The target is the macrocin O-methyltransferase from pithoviruses.

Target sequence: MQDLRDRYLTLLRDSISDACFKIKIVDGEKVYPEEIAQGKIWPSEAVSMIGLARLNNIRELLEIVFREKVEGDFLEAGVWRGGACIFAKGIIDTYQEERKVIVADSFQGLPPPDPKYVHDAGARWHTFEALAVSEEQVKDNFQKFSLLDNQVIFLKGFFSDTLFSPSLPFEKLSILRLDGDMYSSTIQTLEALYDKVSLGGFIIVDDYLSCPGCARAVDDFRKIRDITEPIIKVDWTGVYWRKLGA

Starting minibinder sequence: MSEELRKEFEELLKDLKELHKKLLGDDEPDSNLAYFIWRFVNAAEAGNKEAMRAFYRMARLQIKRVYRKKRR

The predicted pose of the binder on its target:
């Protein structure tokens, strides 16, 4: 049972990242397996671009959550094609856990910079359709892996509109995964959802090491809340910490 | 992003739009390319050379994609 689970989850991880093959041709250029494995390629076909280390991190943290019986669902804010959420769903299914996967995104790309978030200045008018993947496309991606069911919940809209609602479709989170790039997306998600993360749960920040706006939002929030849990590196850009206090 | 880097980035994007128009006759710059350059600048501000290489690689691939696409 455990061996088949490991083989299934390894296959799922490699399929969603398109990491099964030696060399890929992307727009007429060779792309090498190590580039894909490290999450350093914008894929044409894969549904996740975060690479194997950050996908393995999701599995490791969910397995801790299950073993230690940490209450709550999985939420990712900023999902692109949905690959990290699809992987989380596969993990939850193979452990037969009764947890939701909350897929939170505008499904319209990154929001334009808001002047009140000065750290987001500099990219307002030109850039962010690259991340615009429709809700329908993400649902189709889940369905391609036979992982779309009533445990998968979509929260469509900008985080300022959706995450502060009194009628959220979940009560607690065991994993909050932040992948919104910007100061505004990051600080809004933390302000809205940090208190819903269970003690012993995890906060994952996909862009902390490579995106100063995101990192500043995390650092500002941690300072205001007196959060001292160590930030742990996953790879060249991603980090996480475990919530041990309120 | 500092105000100075933001202005330099916007100037670069204007230059890329003009070059794109000259080469391909298309007024719309590629939003993926602009995003990769933005992430490269952010990685540089973070002092993260590994991230810089990743977004540089993504930008280079996107440049080739855009210009090869017009030949078809």
């Amino acid at each position: 049972m455990q061996d088949l689970r490991d083989r299934y989850l390894t296959l799922l991880r490699d399929s969603i990242s398109d990491a099964c093959f030696k060399i890929k041709i992307v727009d007429g250029e060779k792309v090498y397996p190590e580039e894909i494995a490290q999450g350093k390629i914008w894929p044409s076909e894969a549904v996740s671009m975060i690479g194997l280390a950050r996908l393995n991190n999701i599995r490791e943290l969910l397995e801790i959550v299950f073993r230690e019986k940490v209450e709550g669902d999985f939420l990712e804010a900023g999902v692109w094609r949905g690959g990290a959420c699809i992987f989380a769903k596969g993990i939850i299914d193979t452990y037969q856990e009764e947890r939701k996967v909350i897929v939170a995104d505008s499904f319209q790309g990154l929001p334009p910079p808001d002047p009140k978030y000065v750290h987001d200045a500099g990219a307002r008018w030109h850039t962010f359709e690259a991340l615009a993947v429709s809700e329908e496309q993400v649902k189709d991606n889940f369905q391609k892996f036979s992982l779309l069911d009533n445990q998968v919940i979509f929260l469509k809209g900008f985080f300022s509109d959706t995450l502060f609602s009194p009628s959220l479709p979940f009560e607690k989170l065991s994993i909050l995964r932040l992948d919104g790039d910007m100061y505004s997306s990051t600080i809004q998600t933390l302000e809205a959802l940090y208190d819903k993360v269970s003690l012993g749960g995890f906060i994952i920040v996909d862009d902390y090491l490579s995106c100063p706006g995101c990192a500043r939002a995390v650092d500002d929030f941690r300072k205001i809340r007196d959060i001292t849990e160590p930030i742990i590196k996953v790879d060249w850009t991603g980090v996480y910490w475990r919530k041990l206090g309120a | 992003m500092s105000e100075e880097l933001r202005k330099e980035f916007e100037e670069l994007l204007k230059d890329l739009k003009e070059l794109h128009k000259k080469l391909l006759g298309d007024d719309e710059p590629d939003s993926n390319l602009a995003y990769f350059i933005w992430r490269f600048v952010n990685a540089a501000e973070a002092g993260n050379k590994e991230a810089m290489r990743a977004f540089y690689r993504m930008a280079r691939l996107q440049i080739k994609r855009v210009y090869r696409k017009k030949r078809r």

All structures and effects described here are computed predictions, and none has been measured in an experiment.

## Mutant 1: Arg39Lys

The binder's Arg39, on helix 2, forms salt bridges with target Asp181 and Asp207 and a hydrogen bond to target Ser210. The mutation is predicted to be neutral, so the starting design stays. Lysine keeps only the Asp181 bridge, which suggests that a positive charge there matters more than arginine's wider network.

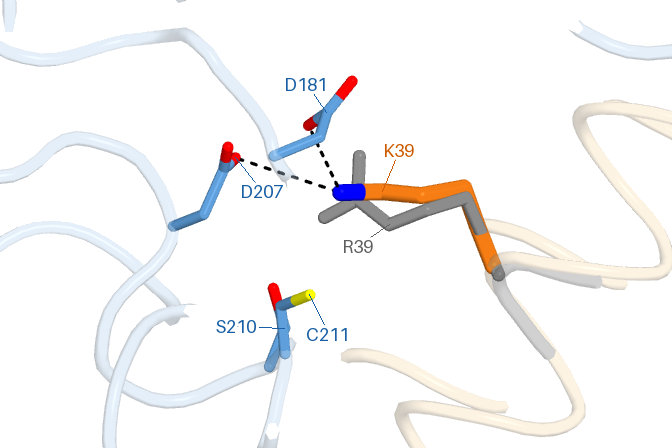
Arg39Lys beside target Asp181, Asp207 and Ser210, with the old side chain gray, the new one orange and target residues blue. Only one of the repeated predictions is pictured each time, with dashes for its possible hydrogen bonds; a bond that most other predictions lack is treated as absent in the text.

## Mutant 2: Lys49Arg

Lys49, on binder helix 3, has no steady contact with the target. Predicted affinity increases, making this the best design so far. Arginine makes no steady contact either. Contacts appear elsewhere, including binder Met58 with target Met49, but they do not explain how this mutation helps.

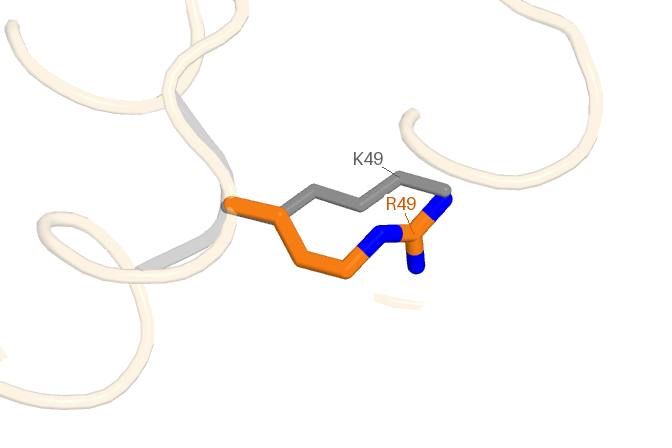
Lys49Arg, with no target residue close enough to draw.

## Mutant 3: Tyr35Phe + Arg57Val + Arg65Leu + Arg68Ala

Tyr35, on helix 2, rests against target Leu131 and hydrogen-bonds to target Asp181. On helix 3, Arg57 pairs with target Glu35, while Arg65 and Arg68 meet target Asp27. The predicted effect is strongly negative. Phe35 finds aromatic neighbours but cannot make the hydrogen bond, the binder moves, and its Arg39 loses both salt bridges. Removing three positive charges from an acidic surface probably adds to the cost.

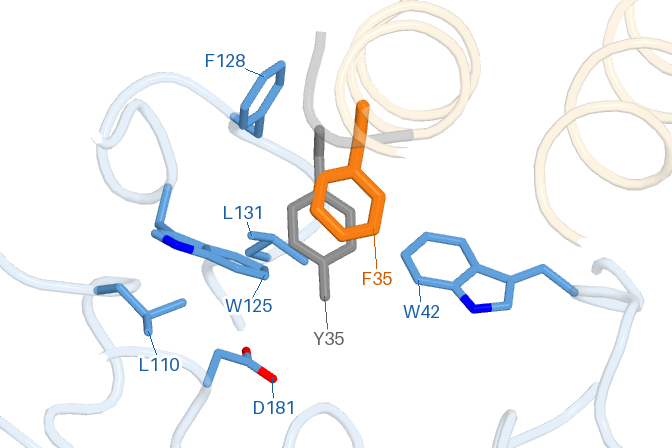
Tyr35Phe among target Trp42, Trp125, Phe128, Leu131 and Asp181.

## Mutant 4: Ala34Leu + Arg39His + Ala46Gly + Arg68Lys

Ala34 grazes target Trp125, Arg39 bridges the two target aspartates, Ala46 lies against target Pro212, and Arg68 touches target Asp27 and Gly28. Predicted affinity falls sharply. Leu34 reaches target Phe128, but His39 forms no salt bridge, and Gly46 and Lys68 keep only slight contact. Histidine, unlike lysine, is mostly uncharged, a plausible but unisolated cause.

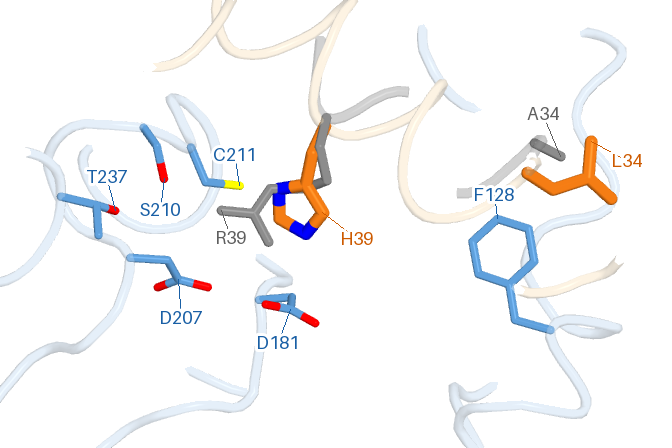
Arg39His and Ala34Leu with target Phe128, Asp181 and Asp207.

## Mutant 5: Tyr35Phe + Ala46Gly + Glu50Lys + Leu61Phe

Tyr35 bonds to target Asp181, Ala46 touches target Pro212, Glu50 pairs with target Lys40, and Leu61 leans on target Glu29. This set is predicted to be highly deleterious. The binder cannot be placed reliably, so its new contacts are unknown. Losing the tyrosine hydroxyl and setting lysine opposite lysine could both contribute.

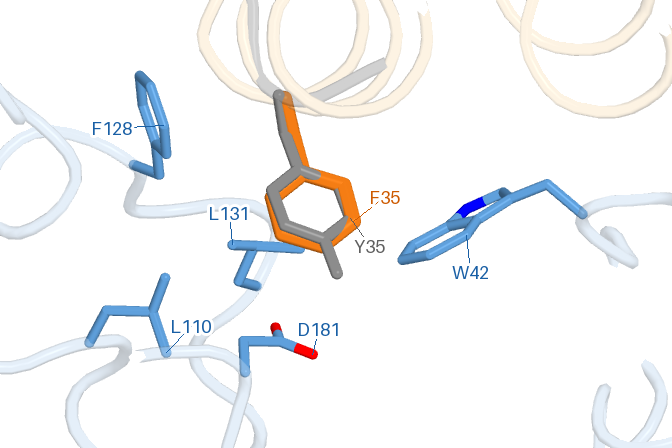
Tyr35Phe, overlaid on the earlier design's pose, near target Trp42, Leu131 and Asp181.

## Mutant 6: Leu12Lys + Ser31Gly + Phe36Met + Arg68His

Leu12, on helix 1, is outside the interface. Ser31 bonds to the backbone of target Ala130, Phe36 lies against target Trp42, and Arg68 touches target Asp27 and Gly28. The predicted effect is positive, and all four mutations enter the best design so far. Met36 keeps the Trp42 contact, His68 bonds to the target's Asp27 backbone, and binder Asn32 now reaches Trp42 too. Tiny Gly31 and flexible Met36 may let helix 2 settle better, though no single mutation can be credited.

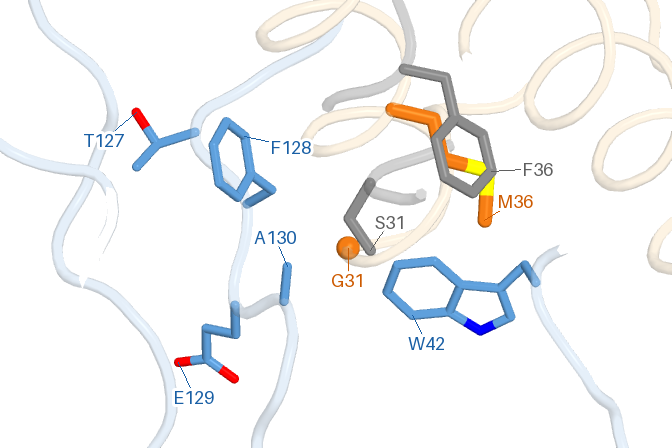
Ser31Gly and Phe36Met near target Trp42, Phe128 and Ala130.

## Mutant 7: Lys17Met + Tyr35Phe + Asn42Leu + Arg57Glu

Lys17 has no partner, Tyr35 bonds to target Asp181, Asn42 touches target Pro212, and Arg57 bridges target Glu29 and Glu35. Predicted affinity decreases greatly. The binder repositions, Phe35 and Leu42 meet target Trp125, and Arg39 loses its Asp181 bridge. Glu57 makes no steady contact, probably because the target's glutamates repel it.

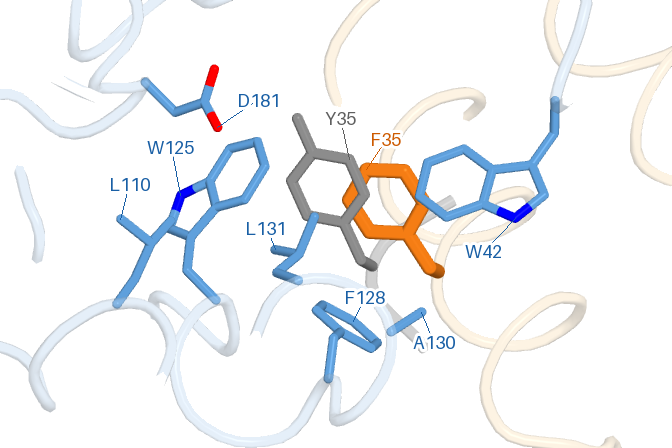
Tyr35Phe with target Trp42, Trp125, Phe128 and Asp181.

## Mutant 8: Tyr35Ile

Besides bonding to target Asp181, Tyr35 nestles among target Trp42, Leu110 and Leu131. This single change is predicted to be strongly deleterious. Ile35 holds no steady contact, and the binder sits differently. Hydrophobicity alone appears insufficient: short, branched isoleucine has neither tyrosine's reach nor its hydrogen-bond donor.

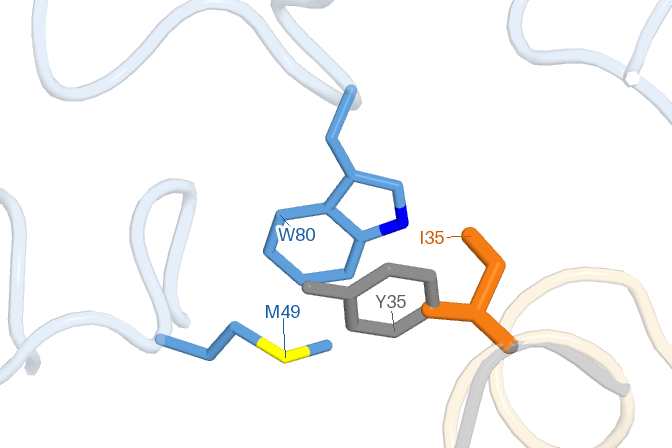
Tyr35Ile, with the old binder laid onto the new pose, near target Met49 and Trp80.

## Mutant 9: Gly31Ser + Ala34Leu + Asn42Glu + Met58Arg

Gly31 and Ala34 brush target Phe128, Asn42 touches target Pro212, and Met58 lies across target Lys40, Ile41 and Trp42. The predicted effect is large and negative. Ser31 and Arg58 gain hydrogen bonds to the target backbone, yet the binder is displaced and Tyr35 loses its Asp181 bond. The new bonds seem a poor trade for that anchor.

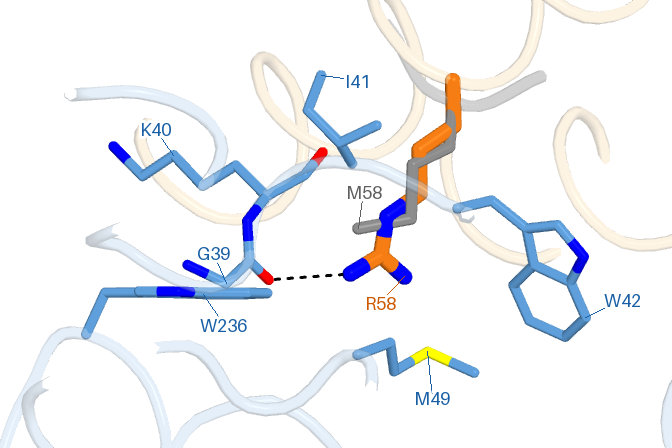
Met58Arg beside target Gly39, Lys40, Ile41 and Trp42.

## Mutant 10: Leu13Lys + His20Tyr + Asn42Glu + Ala54Val

Leu13 and His20 make no steady contact, Asn42 meets target Pro212, and Ala54 sits against target Lys40 and Trp236. A steep drop in affinity is predicted. Val54 keeps its partners, but the binder moves and Tyr35 leaves target Asp181. Valine may be too bulky here, or Glu42, shared with mutant 9, may be unwelcome near the target's aspartates.

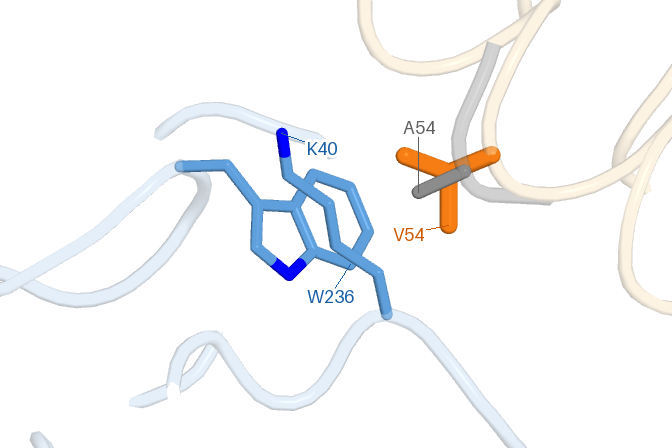
Ala54Val against target Lys40 and Trp236.

## Mutant 11: Glu28Tyr + Leu33Arg + Ala46Asp + Arg57Met

Glu28, in a loop, grazes target Arg124, and Leu33 has no partner. Ala46 touches target Pro212, and Arg57 bridges target Glu29 and Glu35. Together these mutations are predicted to be very deleterious. Met57 cannot form salt bridges, and Asp46 puts a charge against nonpolar proline. Either may contribute to a rearrangement that again pulls Tyr35 off target Asp181.

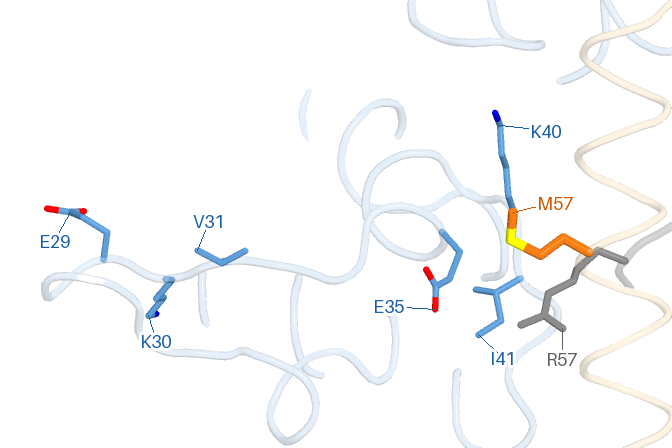
Arg57Met near target Glu29, Lys30, Glu35 and Lys40.

## Mutant 12: Glu50Tyr

Glu50, on helix 3, touches target Trp236 and forms a salt bridge with target Lys40. Predicted affinity decreases markedly. Tyrosine still touches both and adds a hydrogen bond to target Gln38, so the lost charge pair is the likeliest cause.

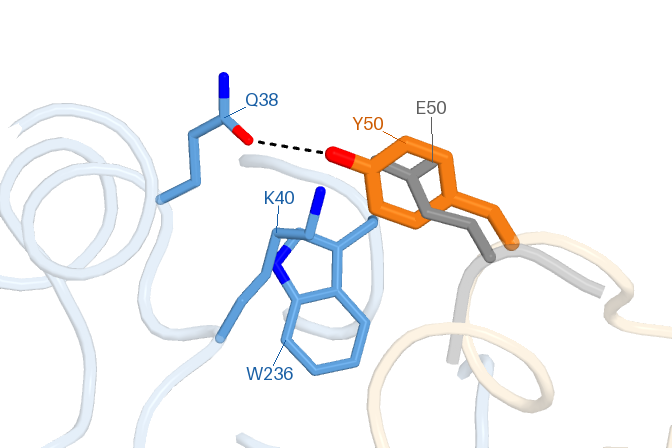
Glu50Tyr with target Gln38, Lys40 and Trp236.

## Mutant 13: Gly31Tyr + Glu50Asp + Met58Leu + His68Arg

Gly31 skims target Phe128 and Ala130, Glu50 and Met58 both touch target Lys40, and His68 bonds to target Asp27. The predicted effect is strongly negative. Tyr31 gains contacts, including target Trp125, and Arg68 keeps the Asp27 bond. Asp50 retains the salt bridge but loses target Trp236, while Leu58 loses Lys40. Shorter side chains may loosen helix 3, or Tyr31 may crowd helix 2.

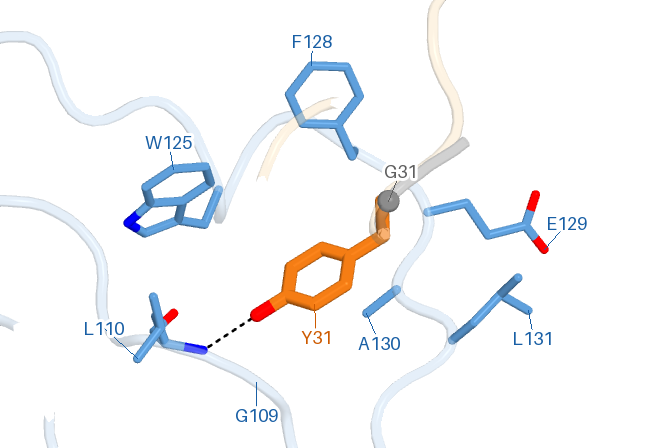
Gly31Tyr among target Leu110, Trp125, Phe128 and Ala130.

## Mutant 14: Glu28Asn + Ala34Phe + Tyr35Trp + Arg60Trp

Glu28 and Ala34 lightly touch target Arg124 and Phe128, respectively. Tyr35 bonds to target Asp181, and Arg60 pairs with target Glu29. The combination is predicted to be neutral and is not carried forward. Trp60 loses the salt bridge, while Phe34 settles against Arg124 and Phe128. Trp35 keeps the Asp181 bond, suggesting that an aromatic ring with a donor can stand in for tyrosine.

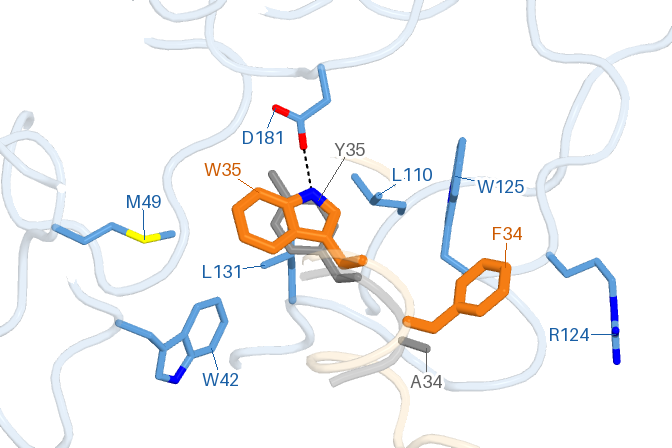
Tyr35Trp and Ala34Phe with target Trp42, Arg124, Leu131 and Asp181.

## Mutant 15: Leu13Asp + Lys17Gln + Glu28Phe + Asn48Ala

Leu13 and Lys17 have no steady partners, and Glu28 grazes target Arg124. Asn48, in the loop before helix 3, bonds to the backbone of target Leu209 and Trp236. Predicted affinity drops sharply, and no dependable binding arrangement emerges. Alanine cannot make those side-chain hydrogen bonds, although Asp13 might also disturb the binder's own fold.

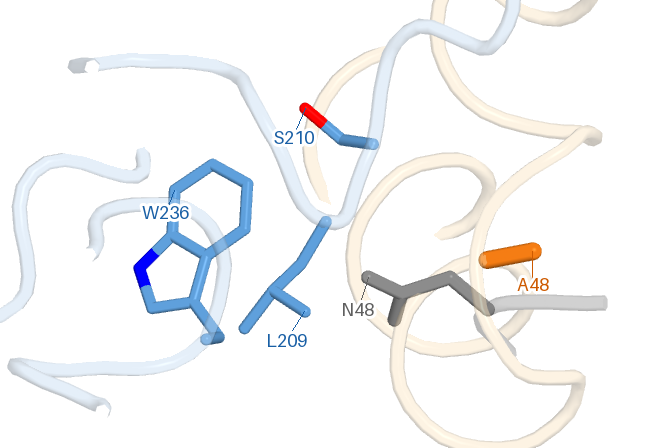
Asn48Ala, overlaid on the earlier design's pose, beside target Leu209, Ser210 and Trp236.

## Mutant 16: Asp27Glu + Ile37Leu + Asn42Gly + Ala46Leu

The binder's Asp27 and Ile37 lie outside the interface, while Asn42 and Ala46 both touch target Pro212. These mutations are predicted to be beneficial and give the new best design so far. Leu46 spreads over target Ser210, Cys211 and Pro212, Gly42 only skims that loop, and Arg39 gains contact with Cys211. Glycine may make room for better leucine packing, but neither is tested alone.

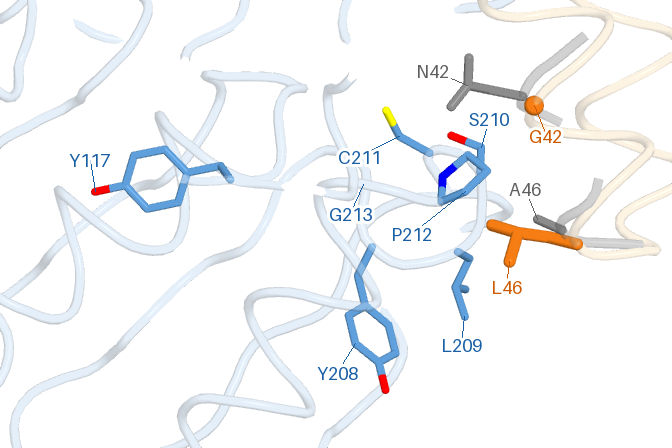
Ala46Leu and Asn42Gly beside target Ser210, Cys211 and Pro212.

## Mutant 17: Gly31Ser + Met36Phe + Ala54Val + His68Arg

Gly31 brushes the target around Ala130, Met36 touches target Trp42, Ala54 meets target Lys40 and Trp236, and His68 rests on target Asp27. The predicted effect is heavily negative. Phe36 and Val54 keep their partners, but Arg68 loses contact, and binder Asn32 and Arg65 both lose target Trp42. Undoing three mutations from mutant 6 may be responsible, as may Val54's bulk.

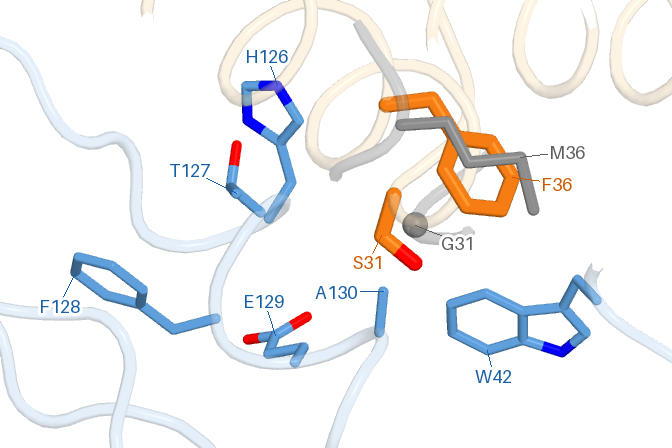
Gly31Ser and Met36Phe near target Trp42, Glu129 and Ala130.

## Mutant 18: Ala34Phe + Glu45Phe + Arg57Trp + Arg60Tyr

Ala34 touches target Phe128, and Glu45 touches target Pro212. Both arginines pair with target Glu29, and Arg57 also reaches target Glu35. A large decrease in affinity is predicted. The phenylalanines keep their contacts, but Trp57 and Tyr60 make no steady ones. Since mutant 14 tolerates Phe34 and the loss of Arg60, losing Arg57 is the leading suspect.

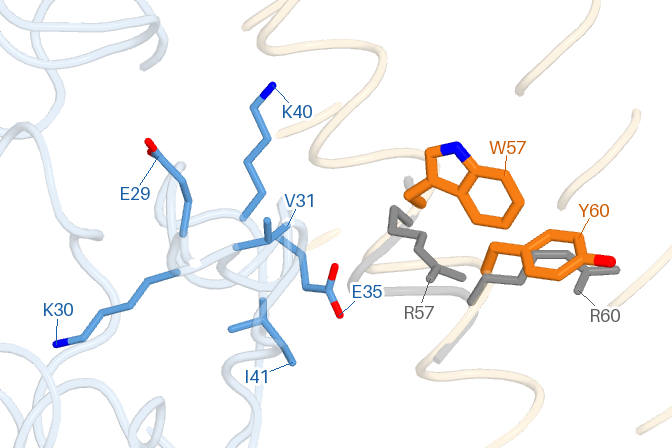
Arg57Trp and Arg60Tyr near target Glu29, Lys30 and Glu35.

## What this target wants

Mutant 16, which also carries the mutations of mutants 2 and 6, is the best overall. Its modelled interface is confident, and its predicted affinity is far above that of the starting design.

Final sequence: MSEELRKEFEEKLKDLKELHKKLLGDEEPDGNLAYMLWRFVGAAELGNREAMRAFYRMARLQIKRVYHKKRR

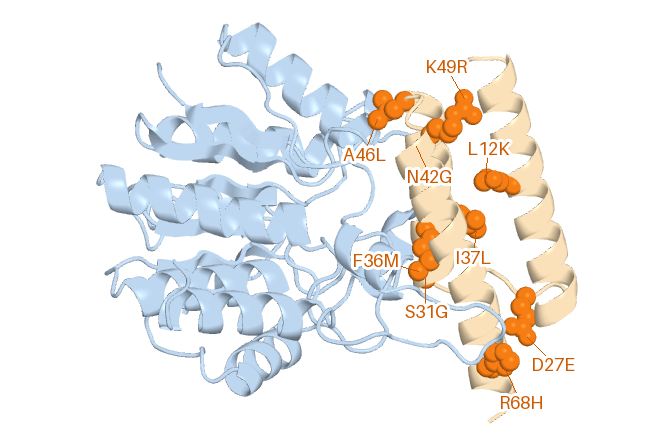
The final complex, with the target pale blue, the binder pale orange and side chains that differ from the start as orange spheres.

On binder helix 2, the predictions favor an aromatic hydrogen-bond donor at position 35 and arginine or lysine at 39, both facing target Asp181. Leu46, accompanied by Gly42, suits the target's Pro212 loop. Gly31 and Met36 are also favored as part of a group, and Asn48 is worth keeping for its bonds to the target backbone.

On helix 3, the predictions favor glutamate at 50 opposite target Lys40 and arginine at 57 opposite target Glu29 and Glu35. Small Ala54 and long, flexible Met58 fit the surface formed by target Lys40, Trp42 and Trp236. Arg49 helps for reasons the contacts leave unexplained.

The clearest things to avoid, each tested alone, are isoleucine at 35 and tyrosine at 50. Combined mutations also argue against Phe35, Val54 and removing the positive charge at 39 or 57. Extra contacts are not predicted to pay when they come at the cost of these anchoring hydrogen bonds and salt bridges.